The site on this target, a ribosomal-protein-alanine N-acetyltransferase from Lachnospira, poses a mixed chemical problem. A largely nonpolar helix face lies beside hydroxyl groups and charges of both signs, so a binder has to cover greasy surface while giving polar groups suitable partners.

Target sequence: MQLEYSIDNYILKVLDEGHADIVLDFYKRNKESFNPYETAKPENFYSTEYIALMLNAEYNAIIKGKYVRFYLFEKDKPDYVVATFSFSNIILGYTKSCNIGYKVDIAYQNRGIATKFIPICVDLVIADKNIHRFNSYVLTTNYPSLKVMEKLNWIDEGIAHKYAYLDHDWRDHKHFVYINN

Starting minibinder, 69 residues: MSFLLKEFMDEEQRKKVLKIARDYSGEENREEFREALKQLIEDNPEYYSSFFFEDKEVLIDFIELLVKR

Modelled complex:
Amino acid sequence: MQLEYSIDNYILKVLDEGHADIVLDFYKRNKESFNPYETAKPENFYSTEYIALMLNAEYNAIIKGKYVRFYLFEKDKPDYVVATFSFSNIILGYTKSCNIGYKVDIAYQNRGIATKFIPICVDLVIADKNIHRFNSYVLTTNYPSLKVMEKLNWIDEGIAHKYAYLDHDWRDHKHFVYINN
Amino acid sequence: MSFLLKEFMDEEQRKKVLKIARDYSGEENREEFREALKQLIEDNPEYYSSFFFEDKEVLIDFIELLVKR
């Protein structure tokens, strides 16, 4: 797996702790947009120190083949994160499976970024790890992400009841699957 | 005690993590240390939301970095 991929006028990159300031800026700009659909962040999350440790931990897992996270940039805006795409819970045994997550910057939402780059990132992970089954778990009230999964025609496997703990409760998620045949 | 541990963990989390660090100190015990962290996370799934992580390997790496600082 390469650390950088050029696609049209965009670049997908794997980042490390040296990119903490640009990743911090991404989370700060999108605080209000992201918070409704995820758990509350720790109090000191919005600091260079926290983000640098997070990126270092992610990079260590990536080089071990246990995790993937891409950051998307326009080629002419190398310090402005447009989106991020993650692949977690990578199991290479009989299932050859992982989970996908993504976030898109508020200024780039509803412009087809997710529908364009989810398939591209999936293909990169297939080429690197031969993953067979990609899982997406979408909070049942996250209508923008539900629409993205519908547009991508991922298999609807129903409700993952009480799948994840968010806002002091176990929340239902819709389970979507992409199968690499 | 690391300043970052106190800043990023509540008291109960710190006590559990520091006990593991003491019990498995030194590079020769690193794998046992990481297995103990793995078990701690499996017994306490709220650690994912407390530190805003989706992946067990990344969370183990993060906690290890905090302890070593």

Nothing was measured experimentally: all structures and binding effects are computational predictions.

At the start, binder F8, V58, F62 and L65 covered the target helix, binder F52 lay against a target loop, and binder E54 and D55 met the target's strands and adjoining loops. Each variant was built on, and compared with, the best design so far, called the baseline. Mutations always refer to the binder.

## Variant 1

E54R with D55L gave a large predicted loss, and the complex could not be modelled reliably. Binder E54 had formed a salt bridge to target R69 and hydrogen bonds to target Y67 and S86, while binder D55 had bonded to the target's N89 backbone. Arginine would bring like charges together, and leucine's side chain cannot hydrogen-bond, so either could be responsible.

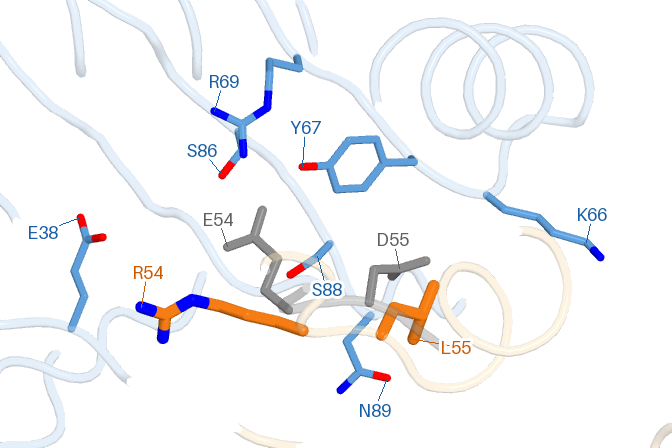
E54R and D55L near target Y67, R69, S86 and N89, with old side chains gray, new ones orange and target residues blue. Only one of the repeated predictions is pictured each time, with dashes for its possible hydrogen bonds; a bond that most other predictions lack is treated as absent in the text.

## Variant 2

S49T, E54L and L66W ranked far lower. Binder L54 traded the glutamate's polar network for contact with target M54, and binder T49 only grazed target T39. Binder W66 lay more fully against target L53, but added nonpolar contact apparently could not make up for the losses.

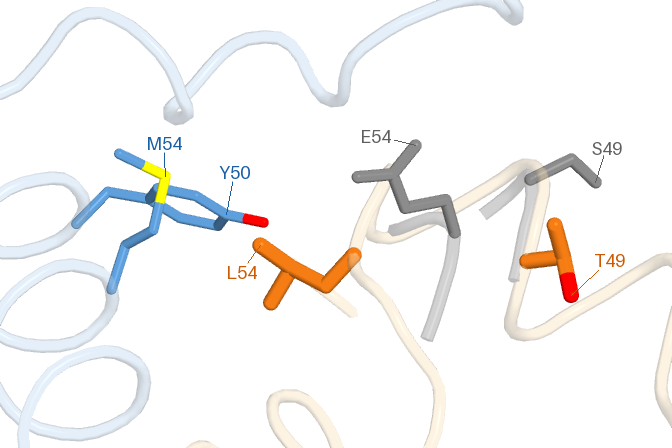
E54L and S49T with target Y50 and M54, the old binder superimposed on the new pose.

## Variant 3

F51L with F53I produced a predicted gain and became the baseline. The smaller residues kept their predecessors' roles: a backbone hydrogen bond to target Y50 and contact with target M54, respectively. Nearby, binder F52 reached target Y27, E46 reached target Y165, and S49 gained a backbone hydrogen bond to target T39, though a few other contacts faded. Less bulk may have let this segment settle better.

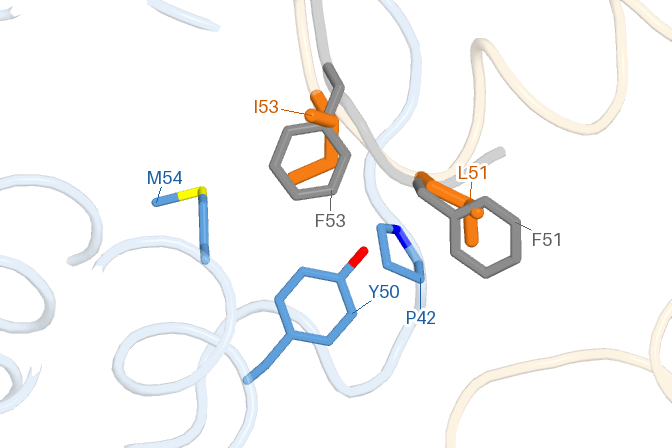
F51L and F53I beside target P42, Y50 and M54.

## Variant 4

With F52Y, E57Y and V58H, predicted binding was much weaker, and no dependable pose emerged. Binder F52 had touched target Y27, E38, K41 and F45, and binder E57 had paired with target K64. Binder V58 had sat against target A57, E58 and Y67, where histidine might fit poorly, but the three effects could not be separated.

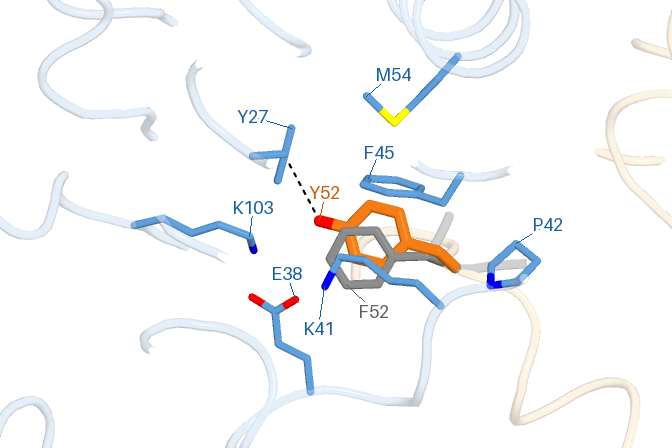
F52Y among target Y27, E38, K41, F45 and K103.

## Variant 5

V58R, F62L and L65W ranked far below the baseline, leaving the binder's placement uncertain. All three original residues had covered the target helix around A57, with binder F62 also spanning target Y50, L53 and M54. Adding a charge and reshaping both neighbours probably spoiled that fit.

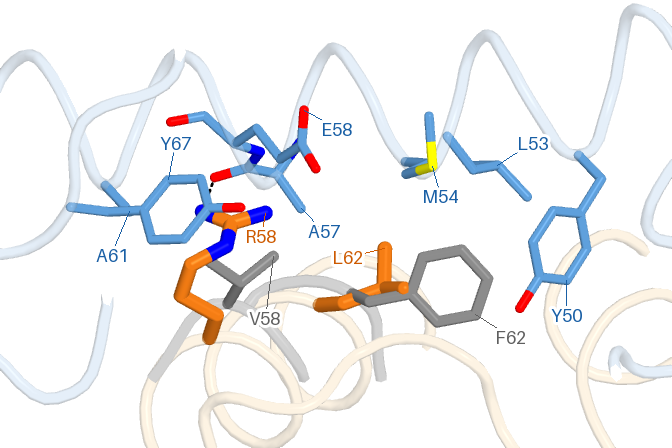
V58R and F62L facing target Y50, L53, M54, A57 and Y67.

## Variant 6

E54Q with L65M brought a predicted loss. Binder M65 kept leucine's contacts with target N56 and A57 and added N60, whereas binder Q54 held no lasting contact. Glutamine is about the size of glutamate but neutral, which suggests that the charge facing target R69 mattered.

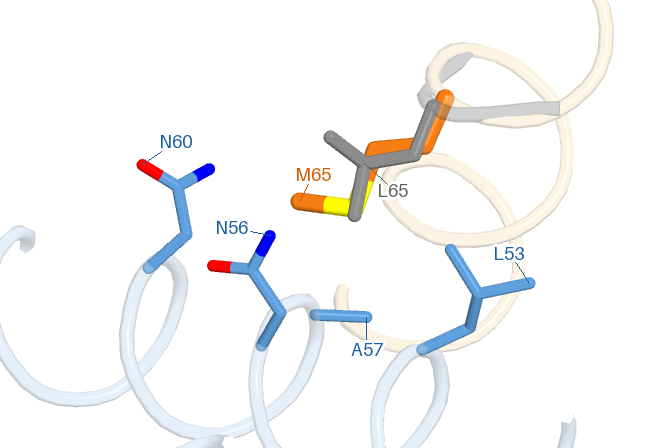
L65M beside target L53, N56, A57 and N60.

## Variant 7

For E46D with F52L, the predicted loss was large. Binder D46 gained a hydrogen bond to target H168, but binder L52 touched only target T39 and K41, giving up Y27, E38 and F45. The salt bridge from binder E57 to target K64 also disappeared, so a wider shift may have contributed.

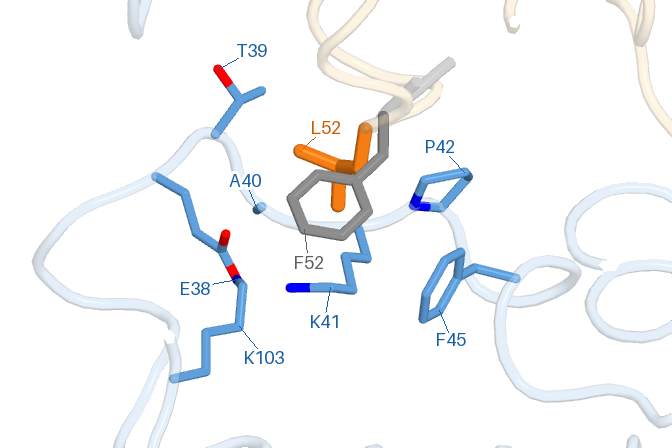
F52L near target E38, T39, K41 and F45.

## Variant 8

E54Y and R69Y together ranked lower. Binder Y54 hydrogen-bonded to target T39, abandoning target Y67, S86 and R69. At the binder's own position 69, tyrosine lost the arginine's contact with target L53. The new hydrogen bonds seemed a poor exchange for the old ones and their salt bridge.

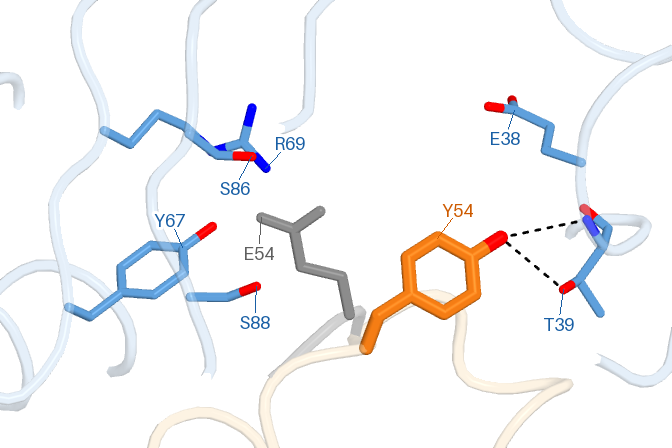
E54Y with target T39, Y67, R69 and S86.

## Variant 9

S50T with F52Y left predicted binding essentially unchanged, and neither was kept. Binder position 50 stayed at the edge of the interface. Binder Y52 preserved the phenylalanine's contacts and added hydrogen bonds to target E38 and K103, perhaps only repaying the cost of taking its hydroxyl out of water. This made F52Y an unlikely sole cause of variant 4's loss.

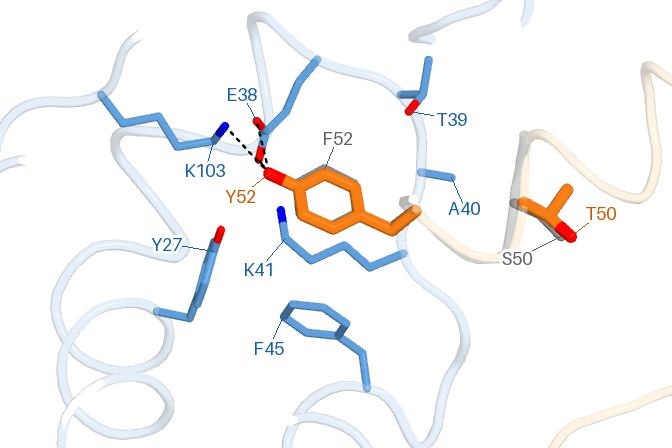
F52Y and S50T near target Y27, E38, K41, F45 and K103.

## Variant 10

F8L with S50D weakened predicted binding. Binder L8 reached target P42 but lost E49 and L53, and neighbouring binder E7 lost its backbone hydrogen bond to target N44. Binder D50 remained peripheral, so reduced coverage of the target helix was the likelier cause.

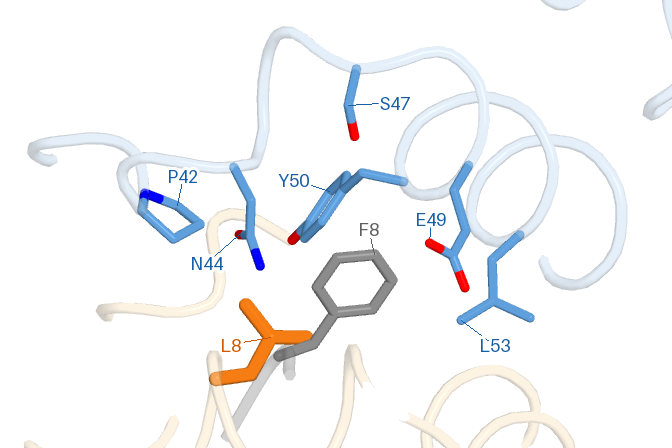
F8L with target P42, N44, E49, Y50 and L53.

## Variant 11

S49I and F52G ranked level with the baseline and were not adopted. Binder I49 lost the bond to target T39, while binder G52 gave up all the ring's contacts and made a backbone hydrogen bond to target Y50. Contacts explain this poorly, though glycine may have let the loop adjust. The ring was evidently dispensable in this setting, so its removal alone was an incomplete explanation for variant 7.

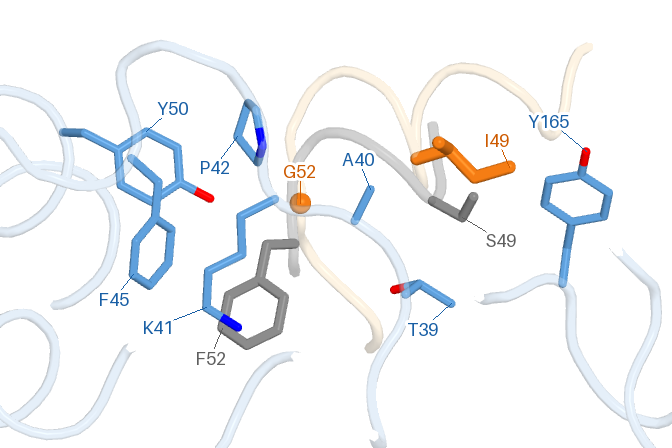
F52G and S49I near target T39, P42, F45 and Y50.

## Variant 12

E7A, D61N and F62I led to a predicted loss. Binder A7 lost the backbone bond to target N44, and binder N61 exchanged the salt bridge to target K64 for a bond to the target's A57 backbone. Binder I62 no longer reached target Y50 or M54, and binder F8 also shed contacts. Thinner helix coverage and the missing charge pair were both plausible causes.

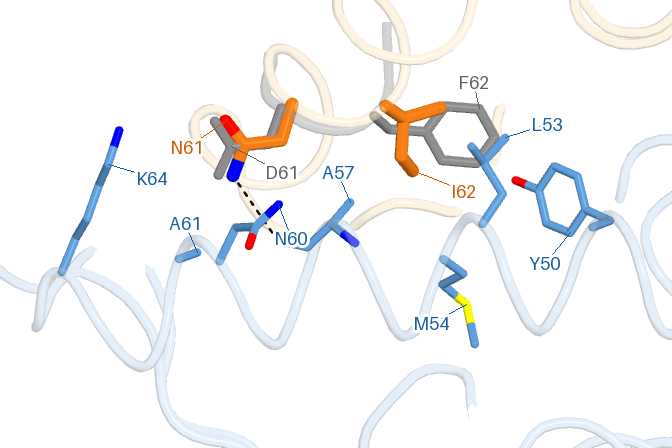
F62I and D61N facing target Y50, M54, A57 and K64.

## Variant 13

The combination of E46D, L65H and R69A ranked lower. Binder D46 only brushed target Y165, binder H65 lost leucine's close fit against target N56 and A57, and binder A69 fell short of target L53. Several small losses at the rim probably added up.

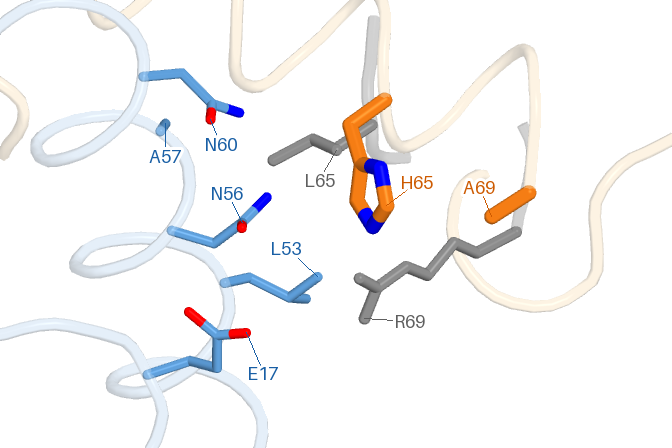
L65H and R69A with target L53, N56, A57 and N60.

## Variant 14

L51V with D55T made predicted binding far weaker, with no trustworthy model of the complex. Binder L51 had bonded through its backbone to target Y50, and binder D55 had sat by target Y67, S88 and N89. Both replacements branch close to the backbone and may have distorted this segment, while threonine also removed a charge.

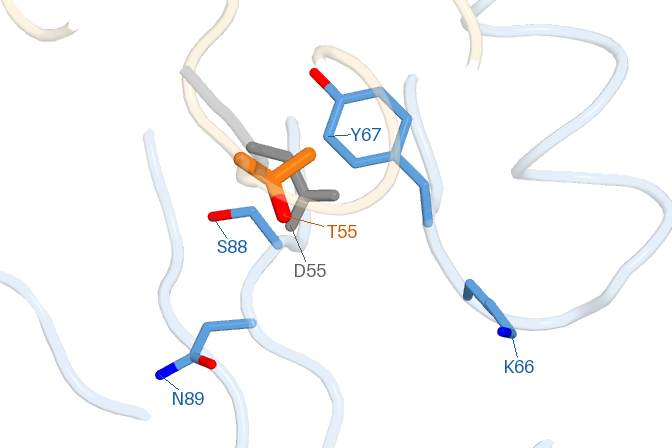
D55T near target K66, Y67, S88 and N89.

## Variant 15

E54D, D61N and L65F caused a large predicted loss. Binder D54 kept the hydrogen bonds and salt bridge, losing only target S88, but binder N61 and F65 both fell away from the target. Their disengagement may explain the result, although the shorter acid could also have pulled the binder out of position.

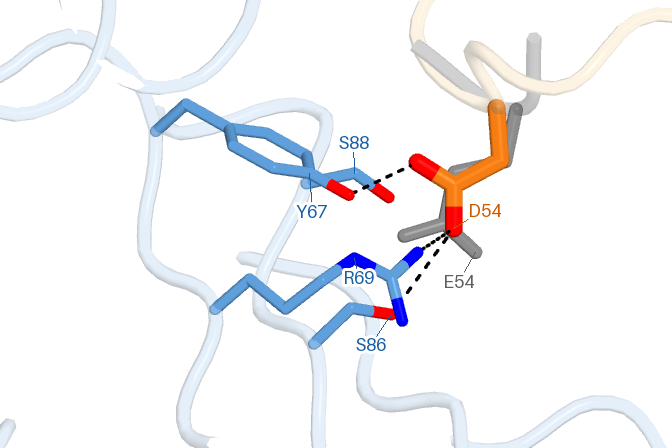
E54D with target Y67, R69, S86 and S88.

## Variant 16

S49N, V58I and R69K ranked much lower. Binder I58 kept valine's contacts and added target A61, yet neighbouring binder E57 lost target K64 and K66, possibly displaced by the extra bulk. Binder N49 also lost the bond to target T39, and binder K69 made no lasting contact with target L53.

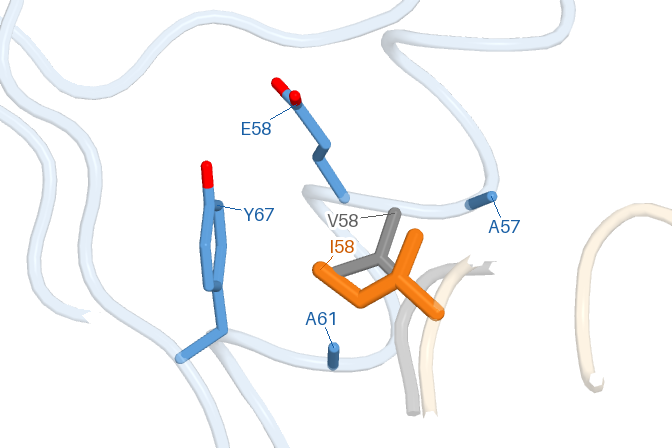
V58I against target A57, E58, A61 and Y67.

## Variant 17

With R34M, E54R and R69Y, the predicted loss was large. Binder M34 removed a positive charge near target K64, but neither it nor binder Y69 engaged the target. Binder R54 gave up the glutamate's network and merely skimmed target T39, consistent with repulsion from target R69.

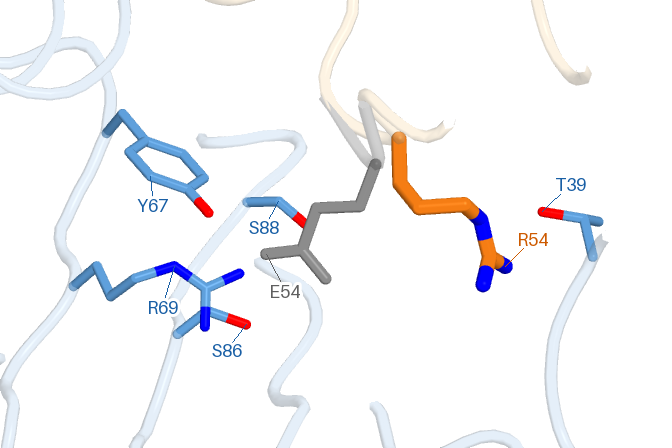
E54R with target T39, Y67, R69 and S86.

## Variant 18

E7K, A36G and D61E strengthened predicted binding, and all were carried forward. Binder K7 kept the backbone bond to target N44 and formed a salt bridge with target E49, where glutamate had offered a like charge. The longer binder E61 retained the bridge to target K64 and added contact with target N60 and A61, though binder E57 lost its own bridge. Binder G36 lay outside the interface. Better charge matching and reach were plausible reasons, but no mutation was tested alone.

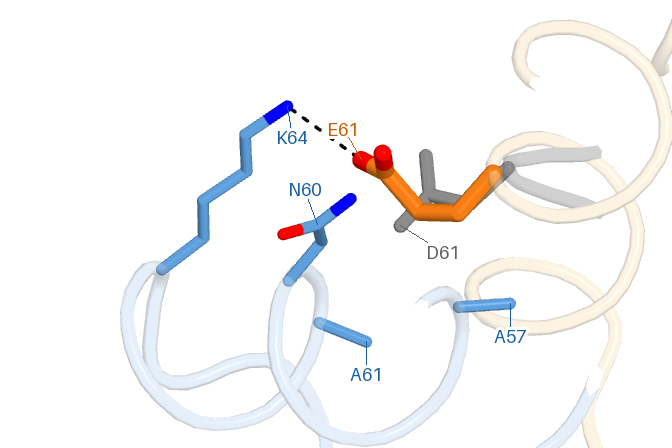
D61E beside target A57, N60, A61 and K64.

## The resulting design

Variant 18 was the best overall, combining E7K, A36G, F51L, F53I and D61E. It ranked far above the starting design, and its interface was predicted with confidence.

Final sequence: MSFLLKKFMDEEQRKKVLKIARDYSGEENREEFREGLKQLIEDNPEYYSSLFIEDKEVLIEFIELLVKR

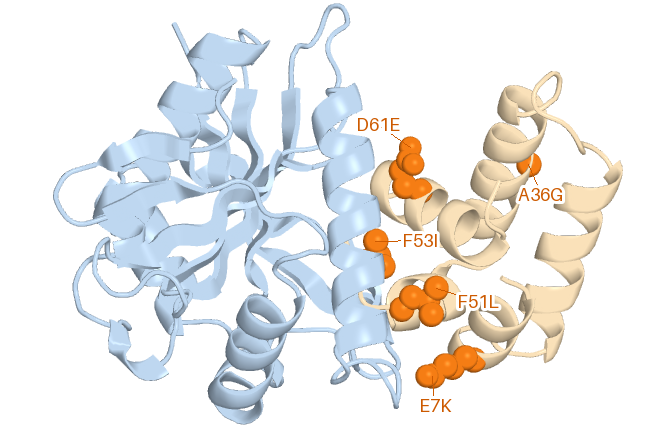
The final complex, target pale blue and binder pale orange, with side chains that differ from the start as orange spheres.

## What the target wants

Since mutations always came in groups, preferences at single positions remain inferences. The predictions favored glutamate at binder position 54, facing target Y67, R69 and S86, with aspartate at 55 beside target N89. Every variant that replaced either ranked lower. On the target helix, they favored phenylalanine at binder positions 8 and 62, compact valine at 58 and leucine at 65. Around that patch, they favored complementary charges: lysine at binder position 7 for target E49, and glutamate at 61 for target K64.

Leucine at binder position 51 and isoleucine at 53 together did better than two phenylalanines. Position 52 was less clear-cut, as variants carrying tyrosine or glycine could hold their rank while the one carrying leucine did not.

The predictions argued against neutralizing or reversing the binder's charge at 54, removing the acid at 55 or 61, enlarging 58 or 65, and shrinking 8 or 62. New contacts repeatedly failed to compensate when established ones were lost.